The binder covers a patch of β-strands and adjoining loops, with a helix at its rim, on an ACT domain-containing protein from Clostridia. It is a 64-residue minibinder that meets this surface with its first and third helices. Nobody has measured binding here: every structure and effect comes from a computer prediction.

The target sequence, which may be one domain of the protein: MAIKQLTVFIQNKKGSVASVTEILSKNNVNLRALSIAETQDFGILRIVVNDNQTAEKVLTENGYLIKNIDIVGVKIGDEPGQLTSALNVLDYAGINVEYLYAFMARTEKHAYVVLRVEENEEAECVLTNAGFKLITQADVDKL

The starting binder: NKEKKEVKKILKLLKQLAKDFDDPEAEKVVKILKDQLPKIDVKILKKILKKIVKRLIKKQRKKR

Backbone model:
């Protein structure tokens, strides 16, 4: 089952990312994971939060161009090569990973990674058949 | 060179916007730009991106 990513378009100017995080903080929304892709003048901030509905509301009210999308979350074990193994499984199945990023929090035994793929259900099936555990929205909320 | 790298970054961002927002006009623009990649001026590409973003923001406000 997919989790939610909030995609936020930002202009590359001083304080743009800080402003987004400040708005989230003031509204009691916890950041679980983030990634940024940027050009010279623009960026896309990708975030996973514990209260996605509030985050969407407050960022929209503050004039940001935003979109919620479904993204695949996977629990990665503590042994070397676990992330590589998951990526190889997807690659062997012909599933392209457009991007990935990690959660800021982890346990001693696990890390959590999100993956952008074309077909979420296909990737979820391949990963679970290979023995990987998927992240639920409840997992995101507890972290 | 530096301009070619920036054009590729902007095109990648535009492709993501078209996909994420399911916007037919942005998808059409991406297809046209892929055919013209060696000839694209970075300043023109930035103007196209700004225009699409402004339209998407306006569209987002109408759904409220």
């Amino acid at each position: 089952m997919a989790i939610k990513q909030l995609t936020v378009f930002i202009q590359n100017k001083k304080g743009s990312v800080a402003s987004v995080t400040e708005i989230l903080s003031k509204n009691n929304v916890n950041l679980r994971a983030l990634s940024i892709a940027e050009t010279q003048d623009f960026g896309i901030l990708r975030i996973v939060v514990n209260d996605n509905q509030t985050a969407e509301k407050v960022l929209t009210e503050n004039g940001y161009l935003i979109k919620n999308i479904d993204i695949v979350g996977v629990k990665i074990g503590d042994e070397p090569g676990q992330l590589t193994s998951a990526l190889n499984v997807l690659d062997y199945a012909g599933i392209n990973v457009e991007y990935l990023y990690a959660f800021m929090a982890r346990t001693e035994k696990h890390a959590y990674v999100v993956l952008r793929v074309e077909e979420n259900e296909e990737a979820e099936c391949v990963l679970t058949n290979a023995g990987f555990k998927l992240i639920t929205q409840a997992d995101v909320d507890k972290l | 060179n530096k301009e070619k790298k920036e054009v590729k970054k902007i095109l990648k961002l535009l492709k993501q916007l078209a996909k994420d927002f399911d916007d037919p006009e942005a998808e059409k623009v991406v297809k046209i730009l892929k055919d013209q990649l060696p000839k694209i001026d970075v300043k023109i590409l930035k103007k196209i991106l700004k225009k699409i973003v402004k339209r998407l923001i306006k569209k987002q406000r109408k759904k409220r």

Each step makes one or more swaps in the parent, the best binder so far, and is compared with it.

## Step 1: positions 6 and 21

What do E6P and F21M, both in the first helix, do to the starting binder?

Together they are predicted to be harmless but no help, so the parent stays. Pro6 gives up Glu6's packing and backbone hydrogen bond with target Gln40, while Met21 lies against target Leu65, Ile66 and Lys67 just as Phe21 does. Methionine, also large and hydrophobic, seems a workable substitute.

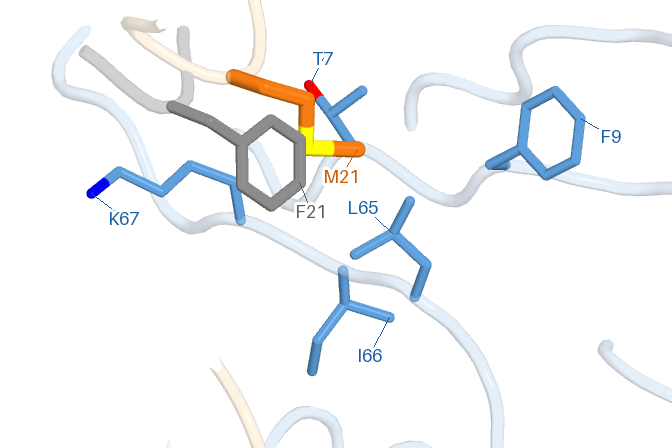
F21M beside target Leu65, Ile66 and Lys67, with the old side chain gray, the new one orange and target residues blue. In every panel, a dashed line is a polar contact in that particular model; the description keeps to bonds found in a majority of the models.

## Step 2: positions 6, 17, 21 and 53

How does the binder fare with E6D, L17I, F21M and V53I?

Predicted affinity falls, and the variant has no reliable placement on the target. In the parent, Leu17 and Val53 both touch target Phe9. Isoleucine changes the branching of one and enlarges the other, which may spoil that fit, though no swap can be singled out.

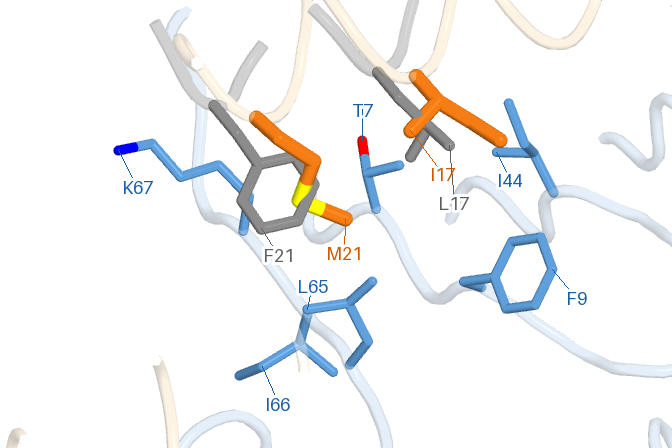
F21M and L17I near target Phe9, Ile44, Leu65, Ile66 and Lys67.

## Step 3: position 60

What follows from Q60E, in the third helix?

The variant is expected to be a weaker binder. The binder's Gln60 hydrogen-bonds to the backbone of target Tyr64 and Ile66 and rests on target Thr60 and Leu65. Glu60 only grazes this area. Glutamate is nearly the same shape but cannot donate a hydrogen bond, which probably explains the loss.

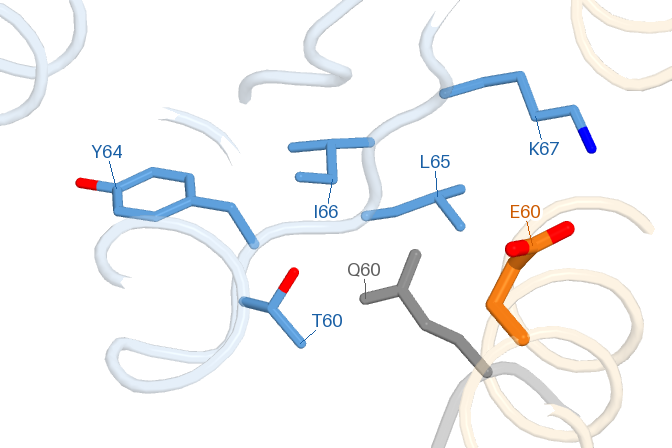
Q60E beside target Thr60, Tyr64, Leu65 and Ile66.

## Step 4: positions 21 and 49

What is the effect of pairing F21D with L49K?

Predicted affinity is far lower, and the model cannot settle on a bound arrangement. The parent's Phe21 covers target Leu65 and its neighbours, and its Leu49 meets target Phe42. Both swaps put a charge where a nonpolar group packs, so either could be responsible.

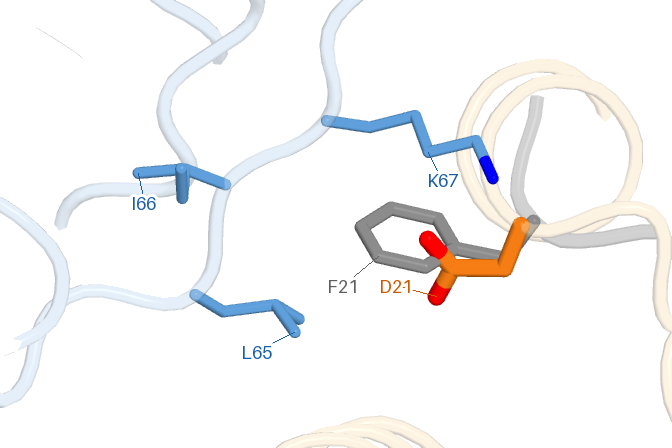
F21D, laid onto the parent's pose, with target Leu65, Ile66 and Lys67.

## Step 5: position 17

What does L17E do in the first helix?

It is predicted to impair binding severely, leaving no dependable model of the complex. The parent's Leu17 sits against the ring of target Phe9. A carboxylate there would probably have to shed water without gaining a suitable partner.

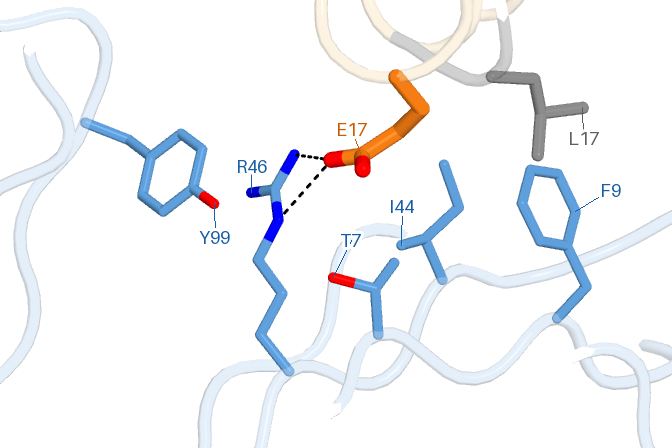
L17E with target Thr7, Phe9, Ile44 and Arg46.

## Step 6: positions 6, 21, 50 and 60

Where do E6K, F21I, K50L and Q60S take the design?

It is expected to be a much weaker binder, and its position on the target is uncertain. Serine is probably too short for Gln60's hydrogen bonds to the target backbone, and isoleucine offers less surface than Phe21. The parent's contacts with target Gln40 and Phe42 are also at stake, so the cause is unresolved.

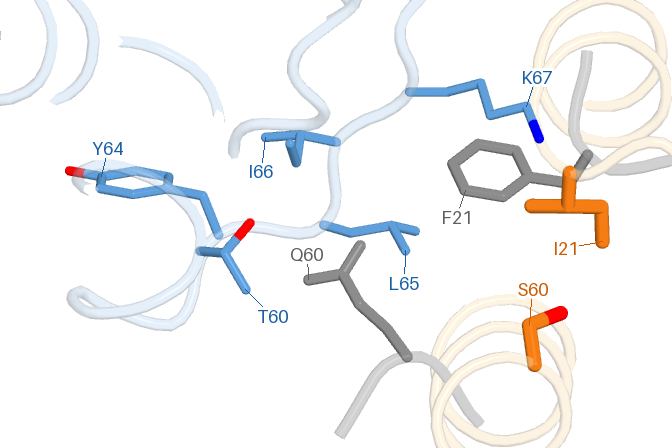
Q60S and F21I, laid onto the parent's pose, near target Tyr64, Leu65, Ile66 and Lys67.

## Step 7: positions 10 and 49

What comes of I10L and L49I, one in each contacting helix?

Predicted affinity rises, and this variant becomes the parent. Leu10 keeps Ile10's contact with target Thr39 and also reaches target Phe42. Ile49 stays on that ring, as Leu49 does, and adds target Phe9. Only the branching changes, so a snugger fit around the aromatic rings is a plausible reason, with the credit belonging to the pair.

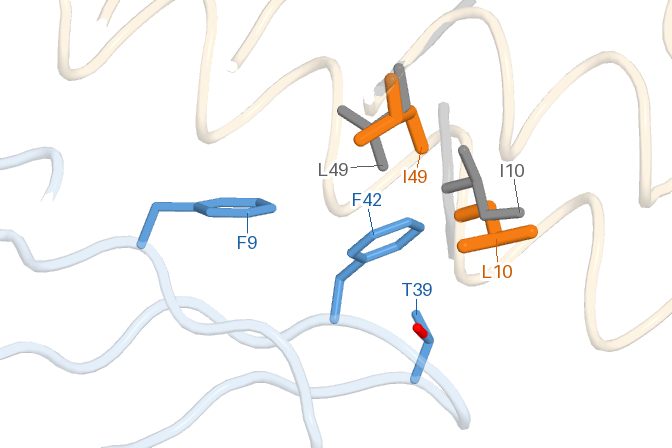
L49I and I10L with target Phe9, Thr39 and Phe42.

## Step 8: positions 50 and 60

How do K50W and Q60M affect the third helix?

The pair is predicted to be harmful. Trp50 retains Lys50's contact with target Phe42 and adds target Asp41, but Met60 makes no lasting contact. As with glutamate, the loss of Gln60's hydrogen bonds to the target backbone is a likely cost, although tryptophan may contribute.

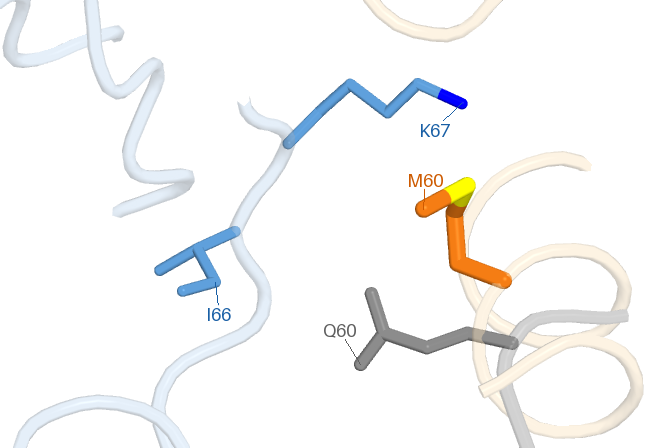
Q60M near target Ile66 and Lys67, with the old binder laid onto the new pose.

## Step 9: positions 20 and 57

What happens with D20M in the first helix and I57W in the third?

Predicted affinity is lower. Met20 still touches target Thr7 and reaches target Lys67, but cannot form Asp20's salt bridge with target Arg116. Trp57 rests on target Gly63, whereas Ile57 lies on target Leu65. The new packing apparently does not repay what is lost.

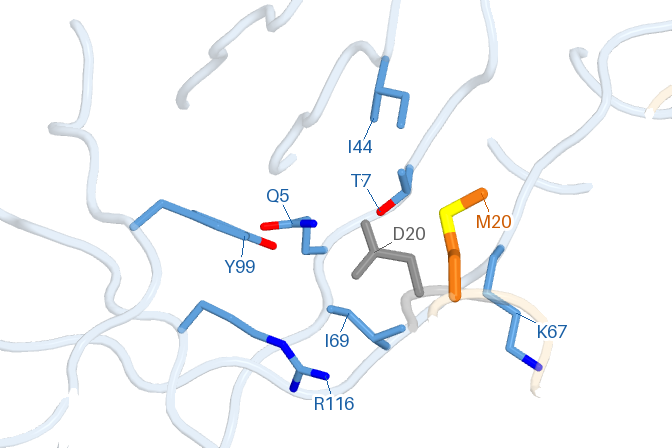
D20M among target Thr7, Lys67, Tyr99 and Arg116.

## Step 10: position 2

What does K2A do at the start of the first helix?

Predicted affinity is essentially unchanged, and the swap is not kept. Neither lysine nor alanine holds a contact with the target here, which fits a position outside the interface.

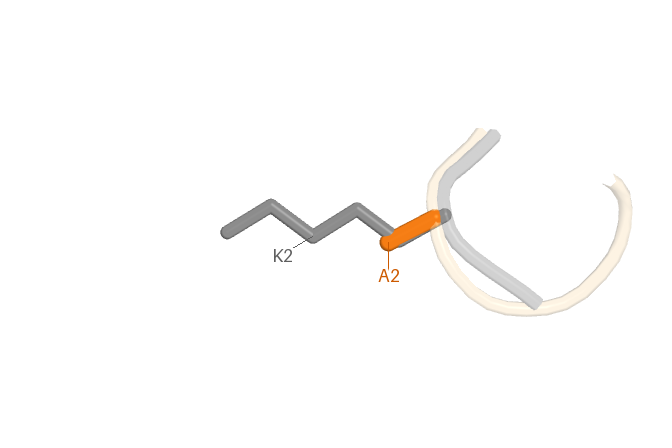
K2A, with no target residue close enough to be drawn.

## Step 11: positions 13 and 64

How do L13G, in the first helix, and R64Q, at the binder's tip, play out?

Predicted affinity falls sharply. Leu13 fills a patch formed by target Thr39, Phe42, Gly43 and Ile44, which Gly13 hardly reaches. Gln64 still touches target Thr60 but lacks Arg64's hydrogen bond to it. Removing a central side chain looks the likelier cause, and glycine can also loosen a helix.

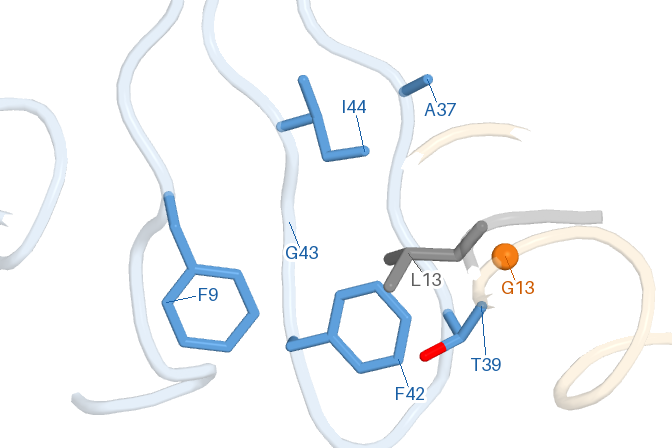
L13G facing target Thr39, Phe42, Gly43 and Ile44.

## Step 12: position 56

What results from L56E in the third helix?

This swap is predicted to impair binding. Glu56 lies against target Leu65 just as Leu56 does, while the binder's Arg64 stops packing on target Thr60. A charged group is presumably a poorer neighbour for the target's leucine, even when the two still touch.

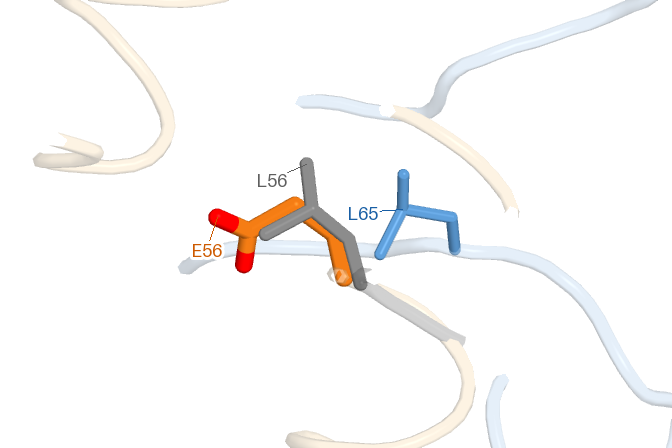
L56E next to target Leu65.

## Step 13: position 19

How does the binder respond to K19G, late in the first helix?

It is expected to be a stronger binder and becomes the parent. Lys19 forms salt bridges with target Glu98 and Glu118 but sits near the like charge of target Arg116. Gly19 gives up those bridges, and its backbone hydrogen-bonds to that arginine. The binder's Asp20 trades its own bridge to target Arg116 for a hydrogen bond to target Thr7 and packing on target Ile69 and Tyr99. Relief from repulsion and crowding may outweigh the lost charge pairs.

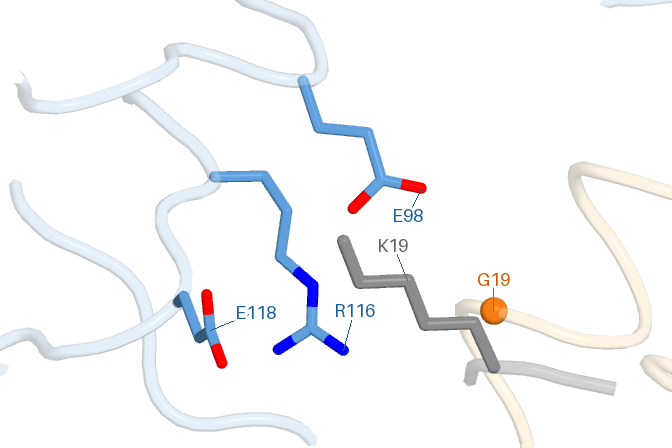
K19G with target Glu98, Arg116 and Glu118.

## Step 14: positions 13 and 55

What do L13F and R55K bring?

Predicted affinity is lower. Compared with Leu13, Phe13 adds target Phe9 and Ala37 but loses target Glu38. Elsewhere, the binder's Ile49 leaves target Phe9 and its Asp20 leaves target Ile69. Position 55 has no stable contact either way. The contacts do not clearly explain the drop.

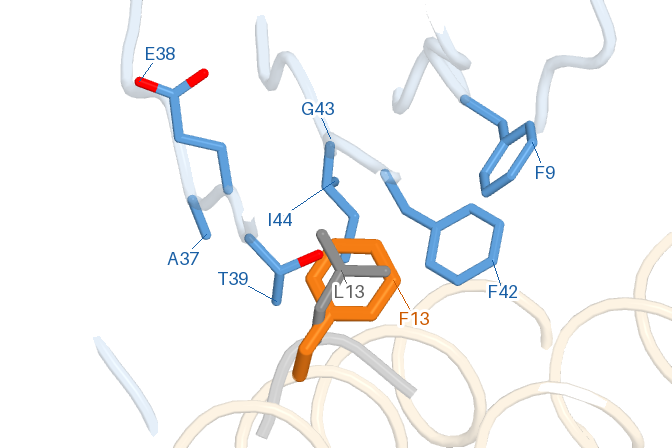
L13F among target Phe9, Ala37, Thr39, Phe42 and Ile44.

## Step 15: positions 6, 10, 17 and 46

What is the result of combining E6G, L10F, L17V and K46L?

They are predicted to be very harmful, and no trustworthy complex emerges. Leucine cannot replace Lys46's salt bridge with target Asp41. Phe10 may crowd target Thr39 and Phe42, and Val17 may fall short of target Phe9 and Ile44. The parent's Glu6 only brushes the target, but none of these effects is isolated.

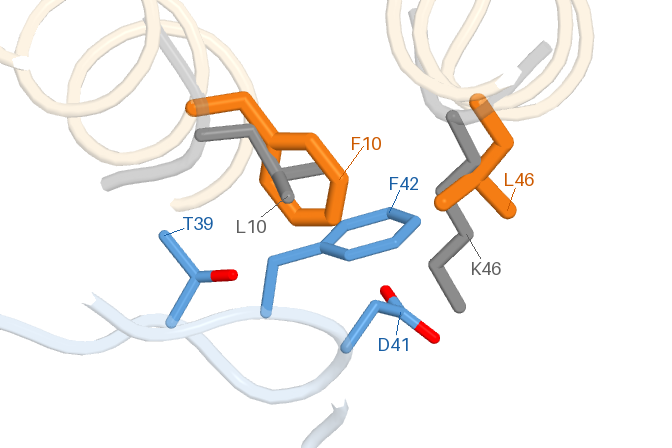
L10F and K46L near target Thr39, Asp41 and Phe42.

## Step 16: positions 13, 18, 57 and 64

How does the design fare with L13F, A18V, I57R and R64Q?

Predicted affinity is higher, and all these swaps pass into the new parent. Phe13 keeps Leu13's partners, this time including target Glu38, and adds target Phe9 and Ala37. Arg57 packs against target Leu65 like Ile57 and also hydrogen-bonds to the backbone of target Gly63. Gln64 rests on target Thr60 without Arg64's hydrogen bond, and position 18 stays out of contact. Since L13F and R64Q each appear earlier in variants with lower predicted affinity, the gain may come from the other swaps or the combination.

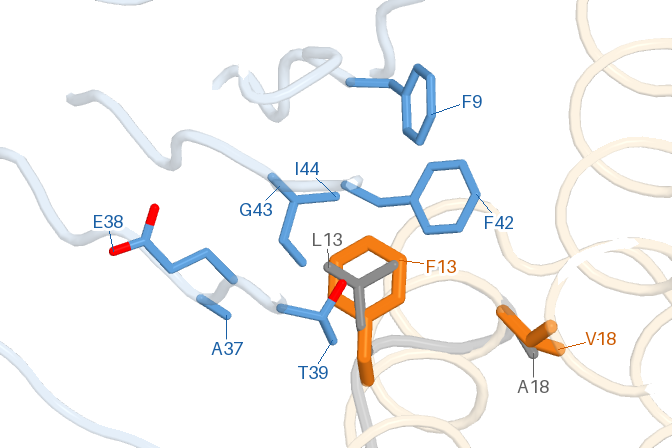
L13F and A18V, with target Phe9, Ala37, Glu38, Phe42 and Ile44.

## Step 17: position 14

What does L14A change in the first helix?

It is predicted to be neutral, so the parent stands. Although next to the binder's Phe13 in sequence, neither Leu14 nor Ala14 engages the target, which probably explains the tolerance.

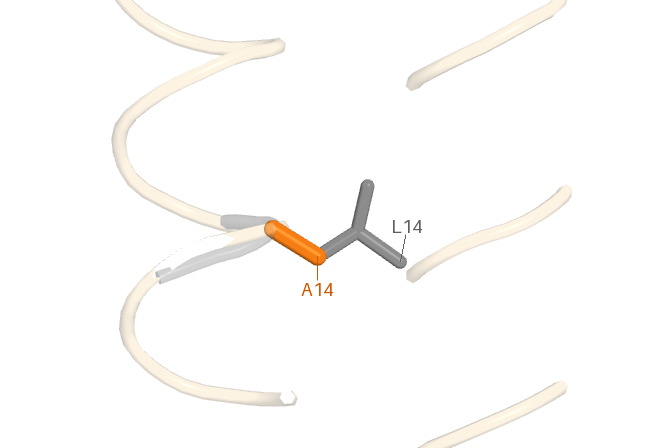
L14A, with no target residue near enough to show.

## Step 18: positions 20 and 57

What is the effect of D20E with R57K, which both conserve charge?

Predicted affinity falls. Glu20 keeps Asp20's hydrogen bonds to target Thr7 and Tyr99 and its salt bridge with target Arg46, but loses target Ile69. The binder's Gly19 also loses its bond to target Arg116. Lys57 stays on target Leu65 without Arg57's bond to target Gly63. Length and shape appear to matter beyond charge, at one or both positions.

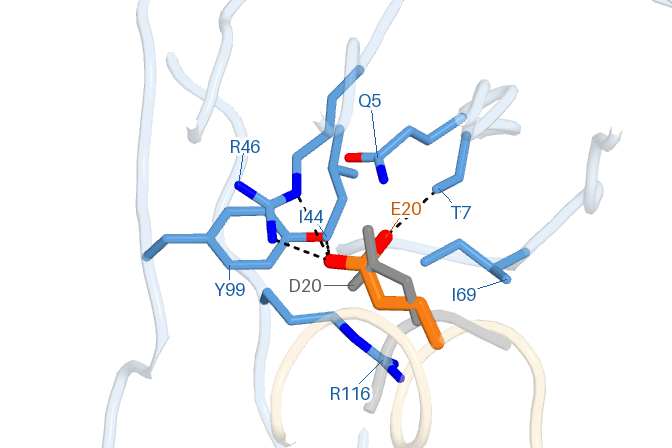
D20E among target Thr7, Arg46, Ile69, Tyr99 and Arg116.

## Step 19: positions 9, 53, 56 and 57

What follows from K9Q, V53I, L56R and R57P?

The variant is expected to be a far weaker binder, with no convincing bound structure. Proline cannot make Arg57's bond to target Gly63 and may kink the third helix. Arg56 brings a charge toward target Leu65, and Ile53 may crowd target Phe9. Lys9 scarcely meets the target in the parent, so the third-helix swaps are likelier causes.

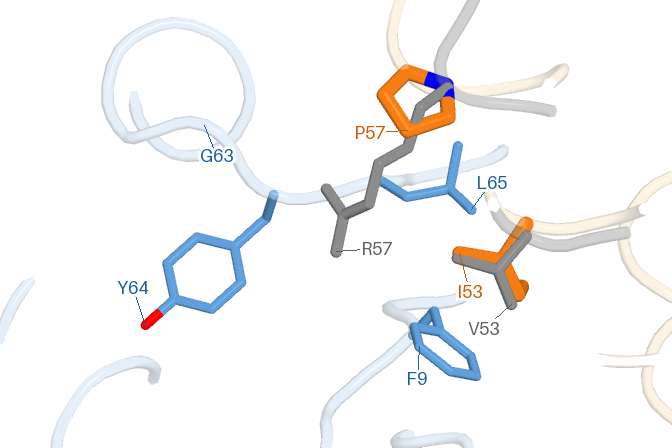
V53I and R57P near target Phe9, Gly63 and Leu65.

## The resulting design

The best design comes from step 16 and carries I10L, L13F, A18V, K19G, L49I, I57R and R64Q. Its interface is confidently modelled, and its predicted affinity is far higher than the starting binder's.

Its sequence: NKEKKEVKKLLKFLKQLVGDFDDPEAEKVVKILKDQLPKIDVKILKKIIKKIVKRLRKKQRKKQ

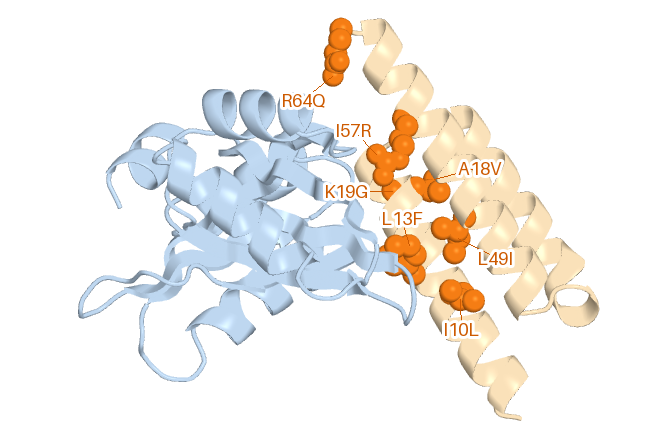
The whole final complex, with the target pale blue, the binder pale orange and side chains that differ from the start as orange spheres.

## What this target wants

The predictions favor hydrophobic cover for target Phe9, Phe42 and Ile44, supplied by binder Leu10, Leu17, Ile49, Val53 and a bulky residue at 13, either leucine or, in the right company, phenylalanine. Target Leu65 is best met by binder Leu56 and a large nonpolar side chain at 21.

Around this core, they favor precisely placed polar groups. Binder Gln60 and Arg57 bond to the target backbone between Gly63 and Ile66, binder Asp20 fits among target Thr7, Arg46 and Tyr99, and binder Lys46 pairs with target Asp41. Glycine is preferred to lysine at binder position 19, beside target Arg116. Binder positions 2 and 14 tolerate alanine.

The predictions argue against acidic residues at binder positions 17 and 56 and against replacing the binder's Gln60. Less directly, because these swaps come in groups, they also discourage charges at 21 and 49, glycine at 13 and proline at 57.